This starting design is a minibinder of 69 residues, built against the plasmid stabilization protein from Flavobacterium sp. (the sequence shown may be one domain of it). The structures and the effects described here are both computed by a prediction model, not measured, and real binding may differ.

Target sequence: MEIIFMNSYLRALKKIKNADLILDLNKAIENVENAVTFSEILNVKKLSGFSNCYRIKVNNYRIGLVLDNNVITFVQFEHRKDIYKKFP
Starting design: QENRRKIARLIRAFLAYAAFARPFLKSILKMKKYFGEVDDDDDDDDAEVIFSAMSDFAFDFLELILKRQ

Predicted complex (target, then binder):
């Protein structure tokens, strides 16, 4: 599937120091790129109260996604305790 | 569409590099200390300075190319 990255996601990536987390995030991007349909994406849940907002679970972290016209936008990345303070 | 694929591939390549580069730099600096090449008490800071300089350059470029999506 086609991916857009927001600067907010890129800035969150810059803060990561843990190598295993970096590798797991790389795998999450690969999973989205290789998916033909949205339903093929692993560890996804829809956010209640929002029409097109989702998250991917990566260990104790979450990737905030928006789906629009079959394009997936990576908006935010944060710890599960903090992600919903910043996303949507 | 082609720009978005190239950008995604570049970000994945950088993440793969970043996962390797930080531990590698730490190992190199530890070996220099072990063989007496560096006389500092905290070589982890030196690895972070080097990695941060390379990372800042890469991220400044990535922010620029996201405009091409």

The binder lays two helices, joined by an acidic loop, against the target's first strand and the helices that follow it. On the first helix, Arg4 forms a salt bridge with target Glu2, Ala8 and Ile11 rest on target Phe5, and Arg12 pairs with target Glu30 and Glu33. Further along, Leu15 and Ala19 cover target Ile22, and Arg22 hydrogen-bonds to the backbone of target Lys17. On the second helix, Asp56 forms a salt bridge with target Lys14, while Phe59, Leu62, Glu63 and Leu66 line up along target Leu10. At the C-terminus, the side chain of Gln69 hydrogen-bonds to the backbone of target Phe5. Each mutant below is made on the template, meaning the best design so far, and is compared with it.

The first mutant combines Gln1→Asp, in the N-terminal loop, with Phe59→Leu, in the second helix; its affinity is predicted to be greatly decreased relative to the template. Gln1 had rested against target Glu2, and Phe59 against target Leu10, Leu13 and Lys14. The model settles on no reliable placement for the mutant, so its new contacts are unknown. One plausible factor is that Asp brings a negative charge close to Glu2, which is also negative. The starting design remains the template.

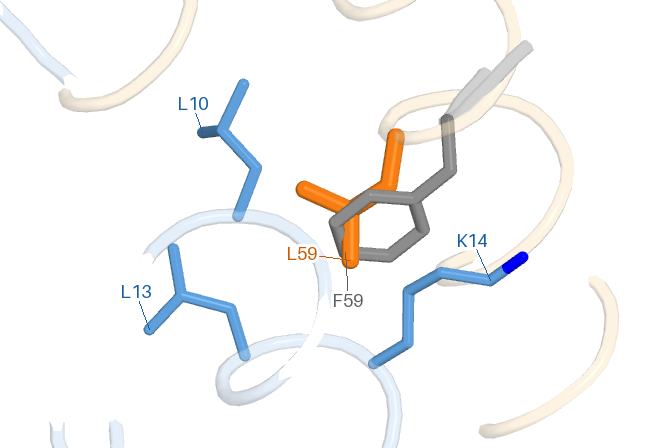
Close-up of Phe59→Leu on the binder, with the old side chain in gray, the new one in orange, and target residues Leu10, Leu13 and Lys14 in blue. These views use one predicted model apiece and draw its polar contacts as dashes; the text follows the consensus of the predictions, so the two can differ.

The next mutant pairs Gln1→Asn with Ile65→Leu, in the second helix. Probably, these edits leave the binder holding the target more tightly. The backbone of residue 1 now hydrogen-bonds to target Glu2, where Gln1 had only packed, and the side chain of Arg12 gains a hydrogen bond to target Asn26. Residue 65 has no steady contact with the target before or after. The added polar contacts may account for the gain, though the edits were not separated. Both enter the template.

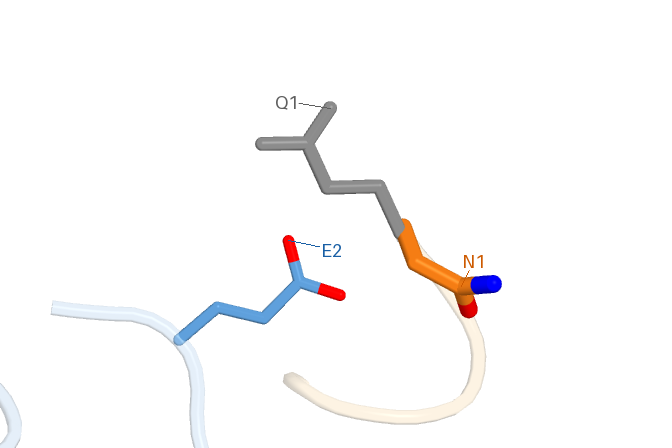
Close-up of Gln1→Asn on the binder, beside target Glu2.

Another mutant carries Arg5→His and Ala8→Arg, both in the first helix. In our computational screen, the pair was predicted to weaken binding severely. Arg5 had made only slight contact with target Glu33, while Ala8 sat directly on target Phe5. No trustworthy pose emerges for the mutant. Arg is far larger than Ala, and probably does not fit easily in a place where a small side chain lay against Phe5. The template is unchanged.

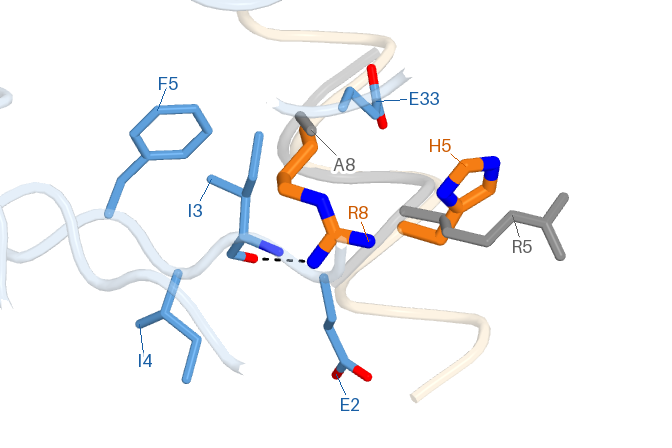
Close-up of Arg5→His and Ala8→Arg on the binder, near target residues Glu2, Ile3, Ile4, Phe5 and Glu33.

A further mutant has Leu62→Ile, in the second helix, and Gln69→Met, in the C-terminal loop. If the binder takes on both, its engagement with the target will likely be badly impaired. Leu62 had packed on target Leu10; Gln69 had packed on target Ile4 and hydrogen-bonded to the backbone of Phe5. The mutant's pose is too uncertain to read. Met cannot make that hydrogen bond through its side chain, which may be part of the cost. Neither edit is kept.

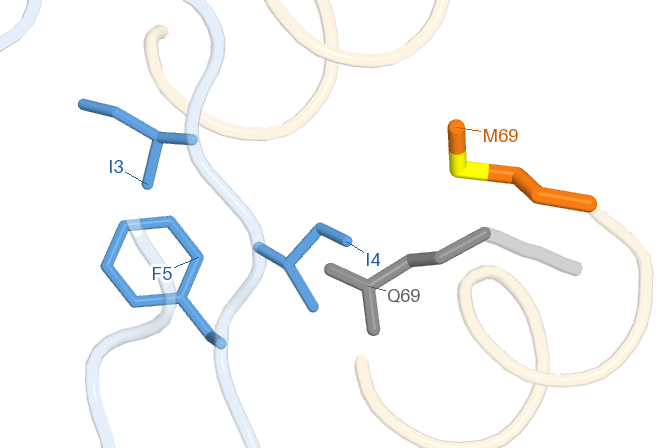
Close-up of Gln69→Met on the binder, near target residues Ile3, Ile4 and Phe5.

Arg22→Leu, near the end of the first helix, is next combined with Leu66→Ile, in the second. Taken together, the edits appear binding-neutral in the model. Leu22 still packs on target Lys17 but loses the hydrogen bond to its backbone, and Ile66 keeps target Phe5 and Leu10 but lets go of Asn7. Arg12 also loses its side-chain hydrogen bond to target Asn26. In return, Ala18 reaches target Ile22, Pro23 reaches Ala19 and Glu48 reaches Lys17. These losses and gains may roughly cancel. With no predicted advantage, the mutant is set aside.

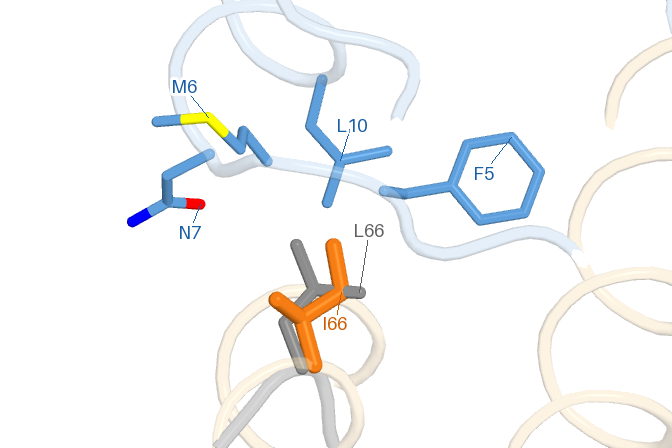
Close-up of Leu66→Ile on the binder, with target residues Phe5, Met6, Asn7 and Leu10.

The following mutant joins Ala8→Thr, in the first helix, to Phe51→Tyr, in the second. The two substitutions are predicted to enhance affinity for the target. Ala8 had touched target Phe5 alone; Thr8 touches both Phe5 and Glu33. Residue 51 makes no steady contact in either version, and Arg22 loses its hydrogen bond to the backbone of target Lys17. Thr is slightly larger than Ala, so it probably offers a little more surface to pack. The share owed to each edit is unknown, and both join the template.

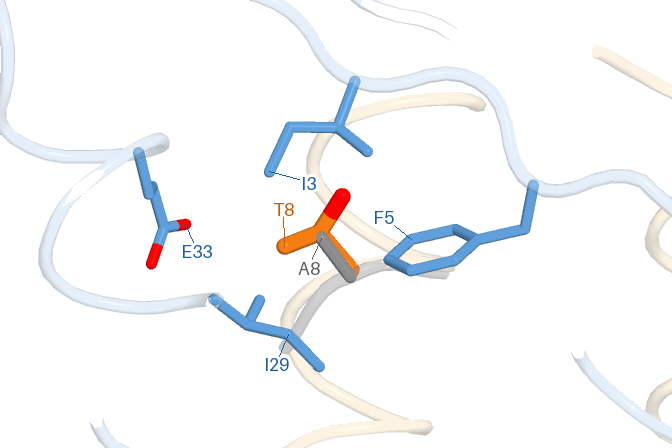
Close-up of Ala8→Thr on the binder, with target residues Ile3, Phe5, Ile29 and Glu33.

Now Ile11→Tyr, in the first helix, comes with Glu63→Tyr, in the second; affinity is predicted to be greatly decreased relative to the template. Ile11 had packed on target Phe5, and in the current template Glu63 forms a salt bridge with target Arg11. The mutant's arrangement is not reliably predicted. Tyr has no negative charge to offer Arg11, which probably contributes, although the harm cannot be divided between the edits. The template stands.

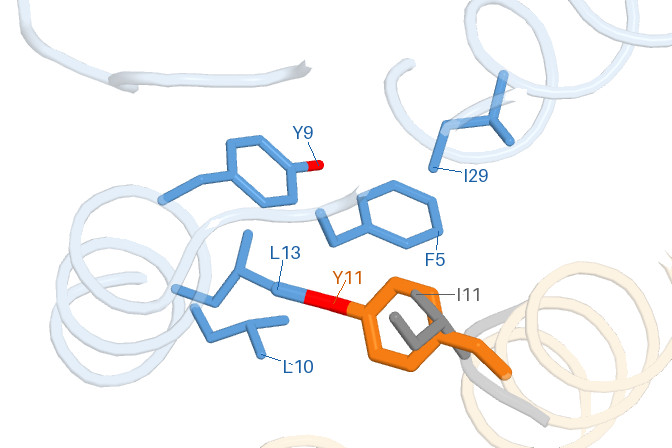
Close-up of Ile11→Tyr on the binder, with target residues Phe5, Tyr9, Leu10, Leu13 and Ile29.

The next mutant holds Arg12→Lys, in the first helix, and Gln69→Ile, in the C-terminal loop. Probably, these edits leave the binder gripping the target far less tightly. Arg12 had formed salt bridges with target Glu30 and Glu33, hydrogen bonds to Asn26 from both backbone and side chain, and packing against Asn26, Ile29 and Glu30. Gln69 had held the backbone of Phe5. The model gives no dependable replacement for these contacts. Lys keeps the positive charge but has fewer polar groups than Arg, so it may not serve all these partners. Neither edit is carried forward.

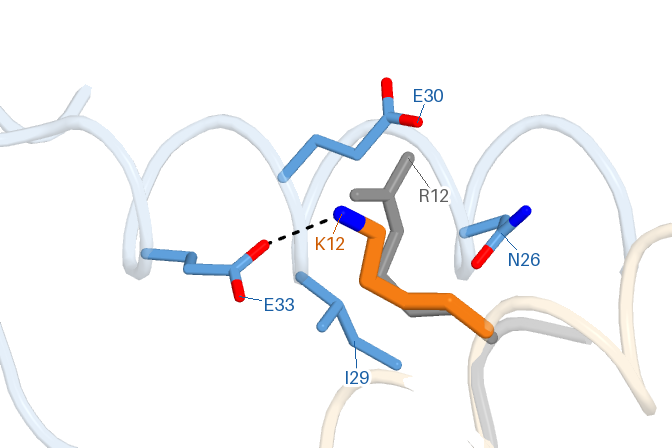
Close-up of Arg12→Lys on the binder, with target residues Asn26, Ile29, Glu30 and Glu33.

Ile11→Ala, in the first helix, is then tried with Asp56→Leu, in the second. In our computational screen, this mutant was predicted to bind much more weakly. Ile11 had packed on target Phe5, and Asp56 had formed a salt bridge with target Lys14. How the mutant would sit is left unresolved. Leu carries no charge, so the pairing with Lys14 cannot survive, a likely part of the loss. The template remains as it was.

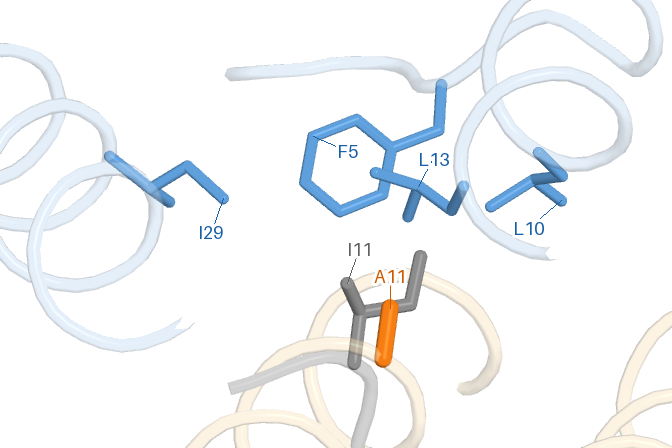
Close-up of Ile11→Ala on the binder, with target residues Phe5, Leu10, Leu13 and Ile29.

Another mutant brings together Ala19→Arg, in the first helix, and Gln69→Tyr, in the C-terminal loop. If the binder takes on these edits, its engagement with the target will likely be severely impaired. Ala19 had lain against target Ile22 and Leu23, while Gln69 had packed on Ile4 and bonded to the backbone of Phe5. The new contacts cannot be read with confidence. A long, charged Arg is probably a poor replacement for a small Ala beside two greasy residues. The mutant is dropped.

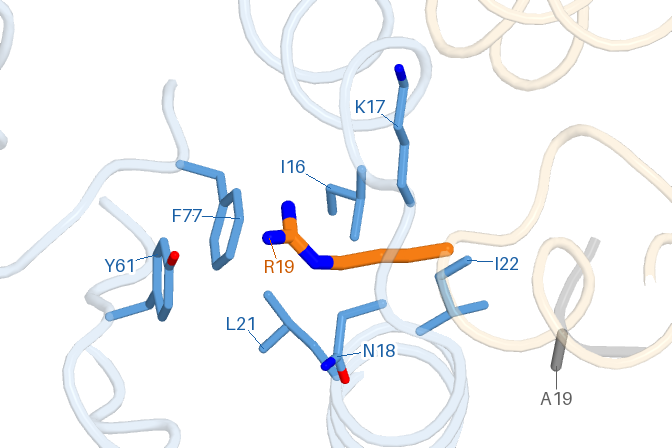
Ala19→Arg on the binder, laid onto the earlier design's pose, near target residues Ile16, Lys17, Asn18, Leu21, Ile22, Tyr61 and Phe77.

Ile11→Gly and Arg22→Tyr, both in the first helix, make up the next mutant. Taken together, they appear to disfavor binding strongly, according to the model. Ile11 had packed on target Phe5 and Arg22 on target Lys17. The prediction offers no firm pose for comparison. Gly has no side chain to rest on Phe5, which may explain some of the loss; the part played by Tyr22 is unclear. The template is kept.

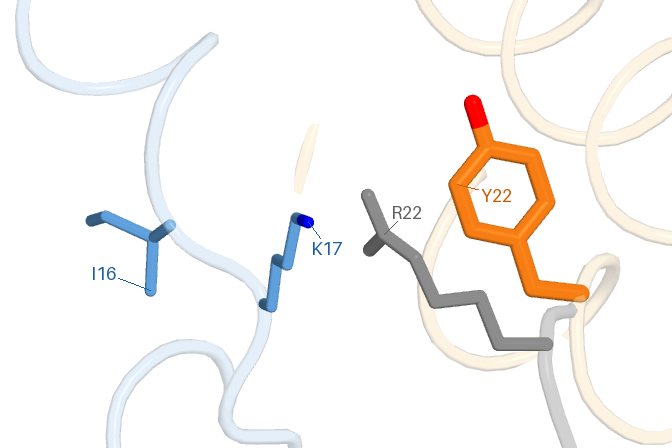
Arg22→Tyr on the binder, laid onto the earlier design's pose, near target residues Ile16 and Lys17.

Next come Arg12→Phe, in the first helix, and Ser55→Asn, in the second. The substitutions are predicted to reduce affinity for the target greatly. Arg12 had supplied salt bridges to target Glu30 and Glu33 and hydrogen bonds to Asn26, whereas Ser55 had only grazed target Lys14. Again the mutant's pose is unsettled. Phe has no charge with which to answer the two Glu residues, a likely source of harm. Both edits are discarded.

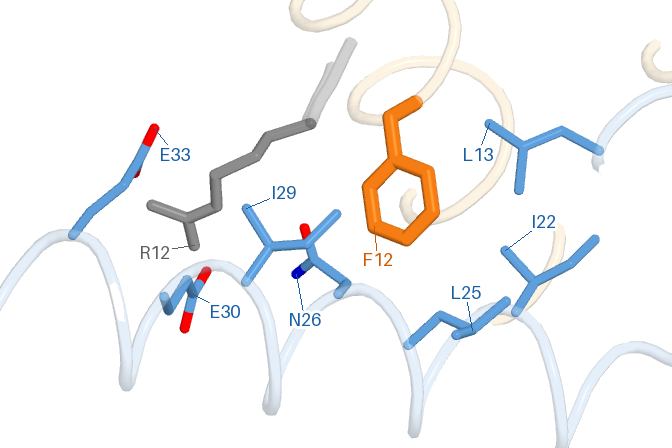
Close-up of Arg12→Phe on the binder, with target residues Leu13, Ile22, Leu25, Asn26, Ile29, Glu30 and Glu33.

The next mutant contains Leu62→Tyr, in the second helix, and Gln69→Arg, in the C-terminal loop; its affinity is predicted to be greatly decreased relative to the template. Leu62 had packed on target Leu10, and Gln69 had met target Ile4 and the backbone of Phe5. The model cannot say with confidence what replaces them. Tyr and Arg can both form hydrogen bonds, so a simple lack of polar groups does not explain this result. The template does not change.

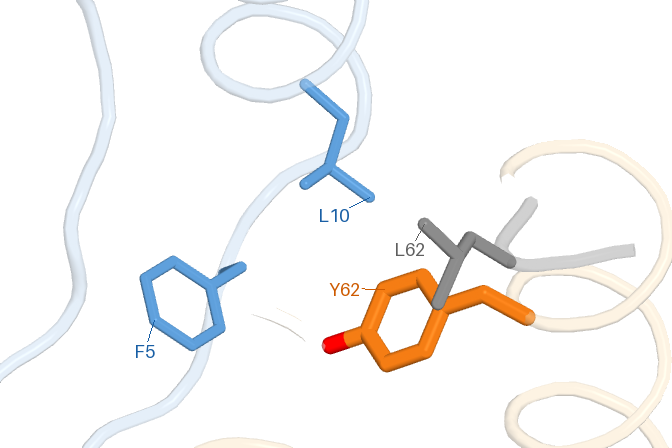
Close-up of Leu62→Tyr on the binder, with target residues Phe5 and Leu10.

Arg22→Leu returns, this time with Leu64→Lys, in the second helix. Probably, the pair leaves the binder holding the target more tightly. Leu22 packs on target Lys17, as Arg22 did. Around it, Pro23 now meets target Ala19, and Glu48 and Tyr51 meet Lys17, while Leu15 loses its contact with target Leu13. Residue 64 has no steady contact before or after. The extra packing near Lys17 may help, but the edits' separate effects are not known. Both enter the template.

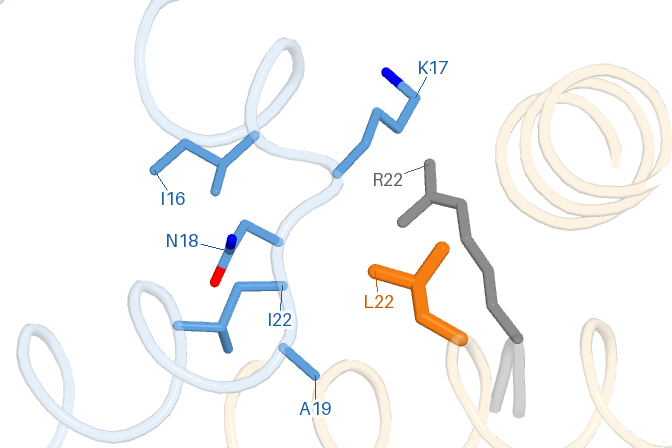
Close-up of Arg22→Leu on the binder, with target residues Ile16, Lys17, Asn18, Ala19 and Ile22.

On this template, Arg4→His is combined with Ile11→Val, both in the first helix. In our computational screen, the mutant was predicted to bind far more weakly. His4 replaces the salt bridge to target Glu2 with a hydrogen bond, and still packs on Ile4. Val11 still packs on Phe5. Elsewhere, Ser52 gains a hydrogen bond to target Lys17, but Leu62 and Glu63 both lose target Leu10. His is usually less positively charged than Arg, so a weaker hold on Glu2 is a reasonable suspicion. The template stays.

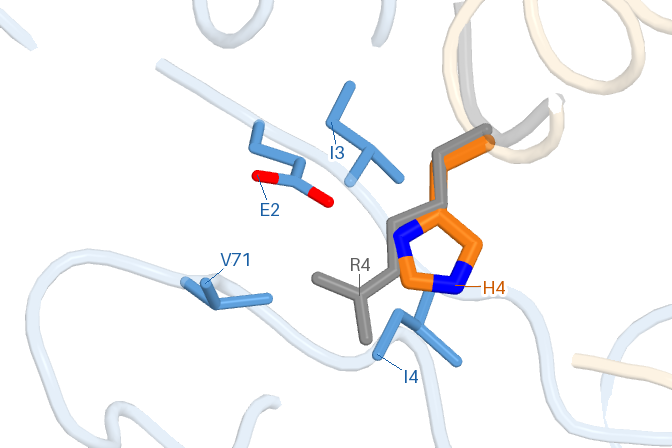
Close-up of Arg4→His on the binder, with target residues Glu2, Ile3, Ile4 and Val71.

Ile11→Val appears again, now with Leu66→Ile, in the second helix. If the binder takes on both, its engagement with the target will likely be impaired, plainly but not drastically. Val11 keeps target Phe5, and Ile66 keeps Phe5, Leu10 and Asn7 while adding Met6. Leu15 gains target Leu13 and Glu63 gains Asn7, yet Phe59, Leu62 and Glu63 all lose Leu10. That loosened hold on Leu10 is the likeliest reason. Neither edit is adopted.

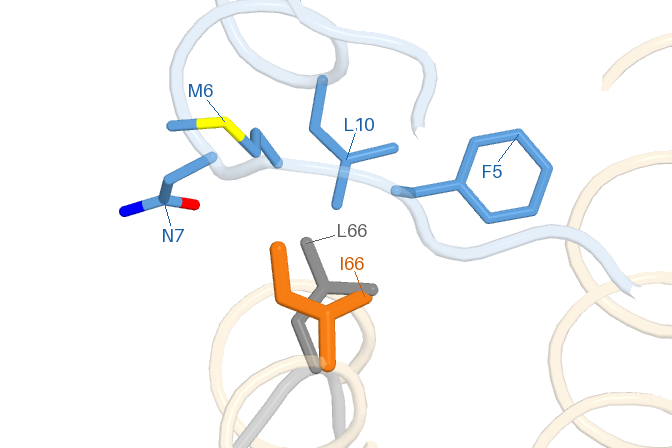
Close-up of Leu66→Ile on the binder, with target residues Phe5, Met6, Asn7 and Leu10.

The next mutant has Arg4→Lys, in the first helix, and Leu62→Asp, in the second. Taken together, these edits appear in the model to disfavor binding strongly. Arg4 had formed a salt bridge with target Glu2 and packed on Ile4; Leu62 had packed on target Leu10. No clear pose is available for the mutant. Since Lys keeps the positive charge, the likelier culprit is Asp, which sets a charge against a greasy Leu, though the edits were never separated. The template holds.

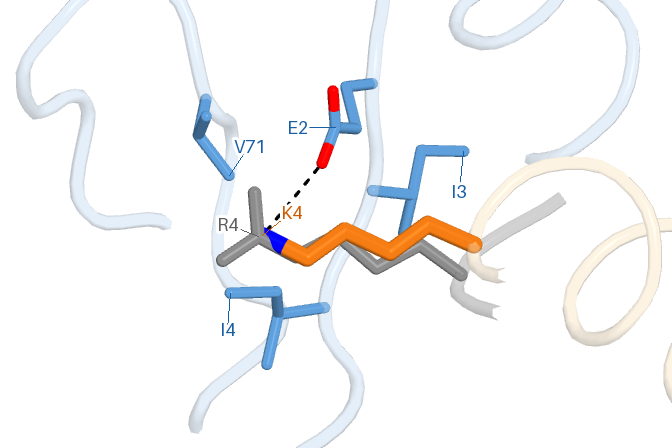
Close-up of Arg4→Lys on the binder, with target residues Glu2, Ile3, Ile4 and Val71.

The best design overall is therefore the template that gained Arg22→Leu and Leu64→Lys, which also carries Gln1→Asn, Ile65→Leu, Ala8→Thr and Phe51→Tyr. Its predicted improvement over the starting design is large.

Best design: NENRRKITRLIRAFLAYAAFALPFLKSILKMKKYFGEVDDDDDDDDAEVIYSAMSDFAFDFLEKLLKRQ

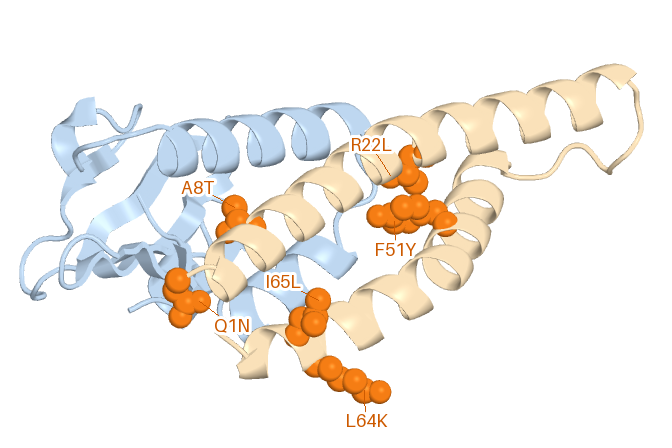
The whole complex, with the target in pale blue, the binder in pale orange, and the side chains that differ from the starting design as orange spheres.

What the predictions favor for this target is a binder that meets charge with charge at the edges and packs neatly in between. Arg12 looks central: it answers target Glu30, Glu33 and Asn26, and neither Lys nor Phe appears in a successful mutant. Arg4 plays a similar part at Glu2, where His and Lys both came with large predicted losses. Asp56 is the matching negative partner for target Lys14. At position 1, neutral Asn looks safer than acidic Asp beside Glu2.

Between these, target Phe5 and Leu10 want well-fitted greasy side chains. Ile11 is best left alone, since Tyr, Ala, Gly and even Val all accompany predicted losses. Leu62 and Phe59 also look worth keeping, while Leu66→Ile was neutral in one pairing and part of a loss in another. Positions 8 and 19 favor small side chains: Thr is accepted at 8, but Arg features in heavy losses at both. Near target Lys17, Leu22 is well tolerated, with Glu48 and Tyr51 close by. Gln69, which holds the backbone of Phe5, should stay, as Met, Ile, Tyr and Arg all accompany large losses.

These lessons keep one doubt in common. Every mutant carried paired edits, so the predictions point to positions that deserve care without proving what each edit does alone.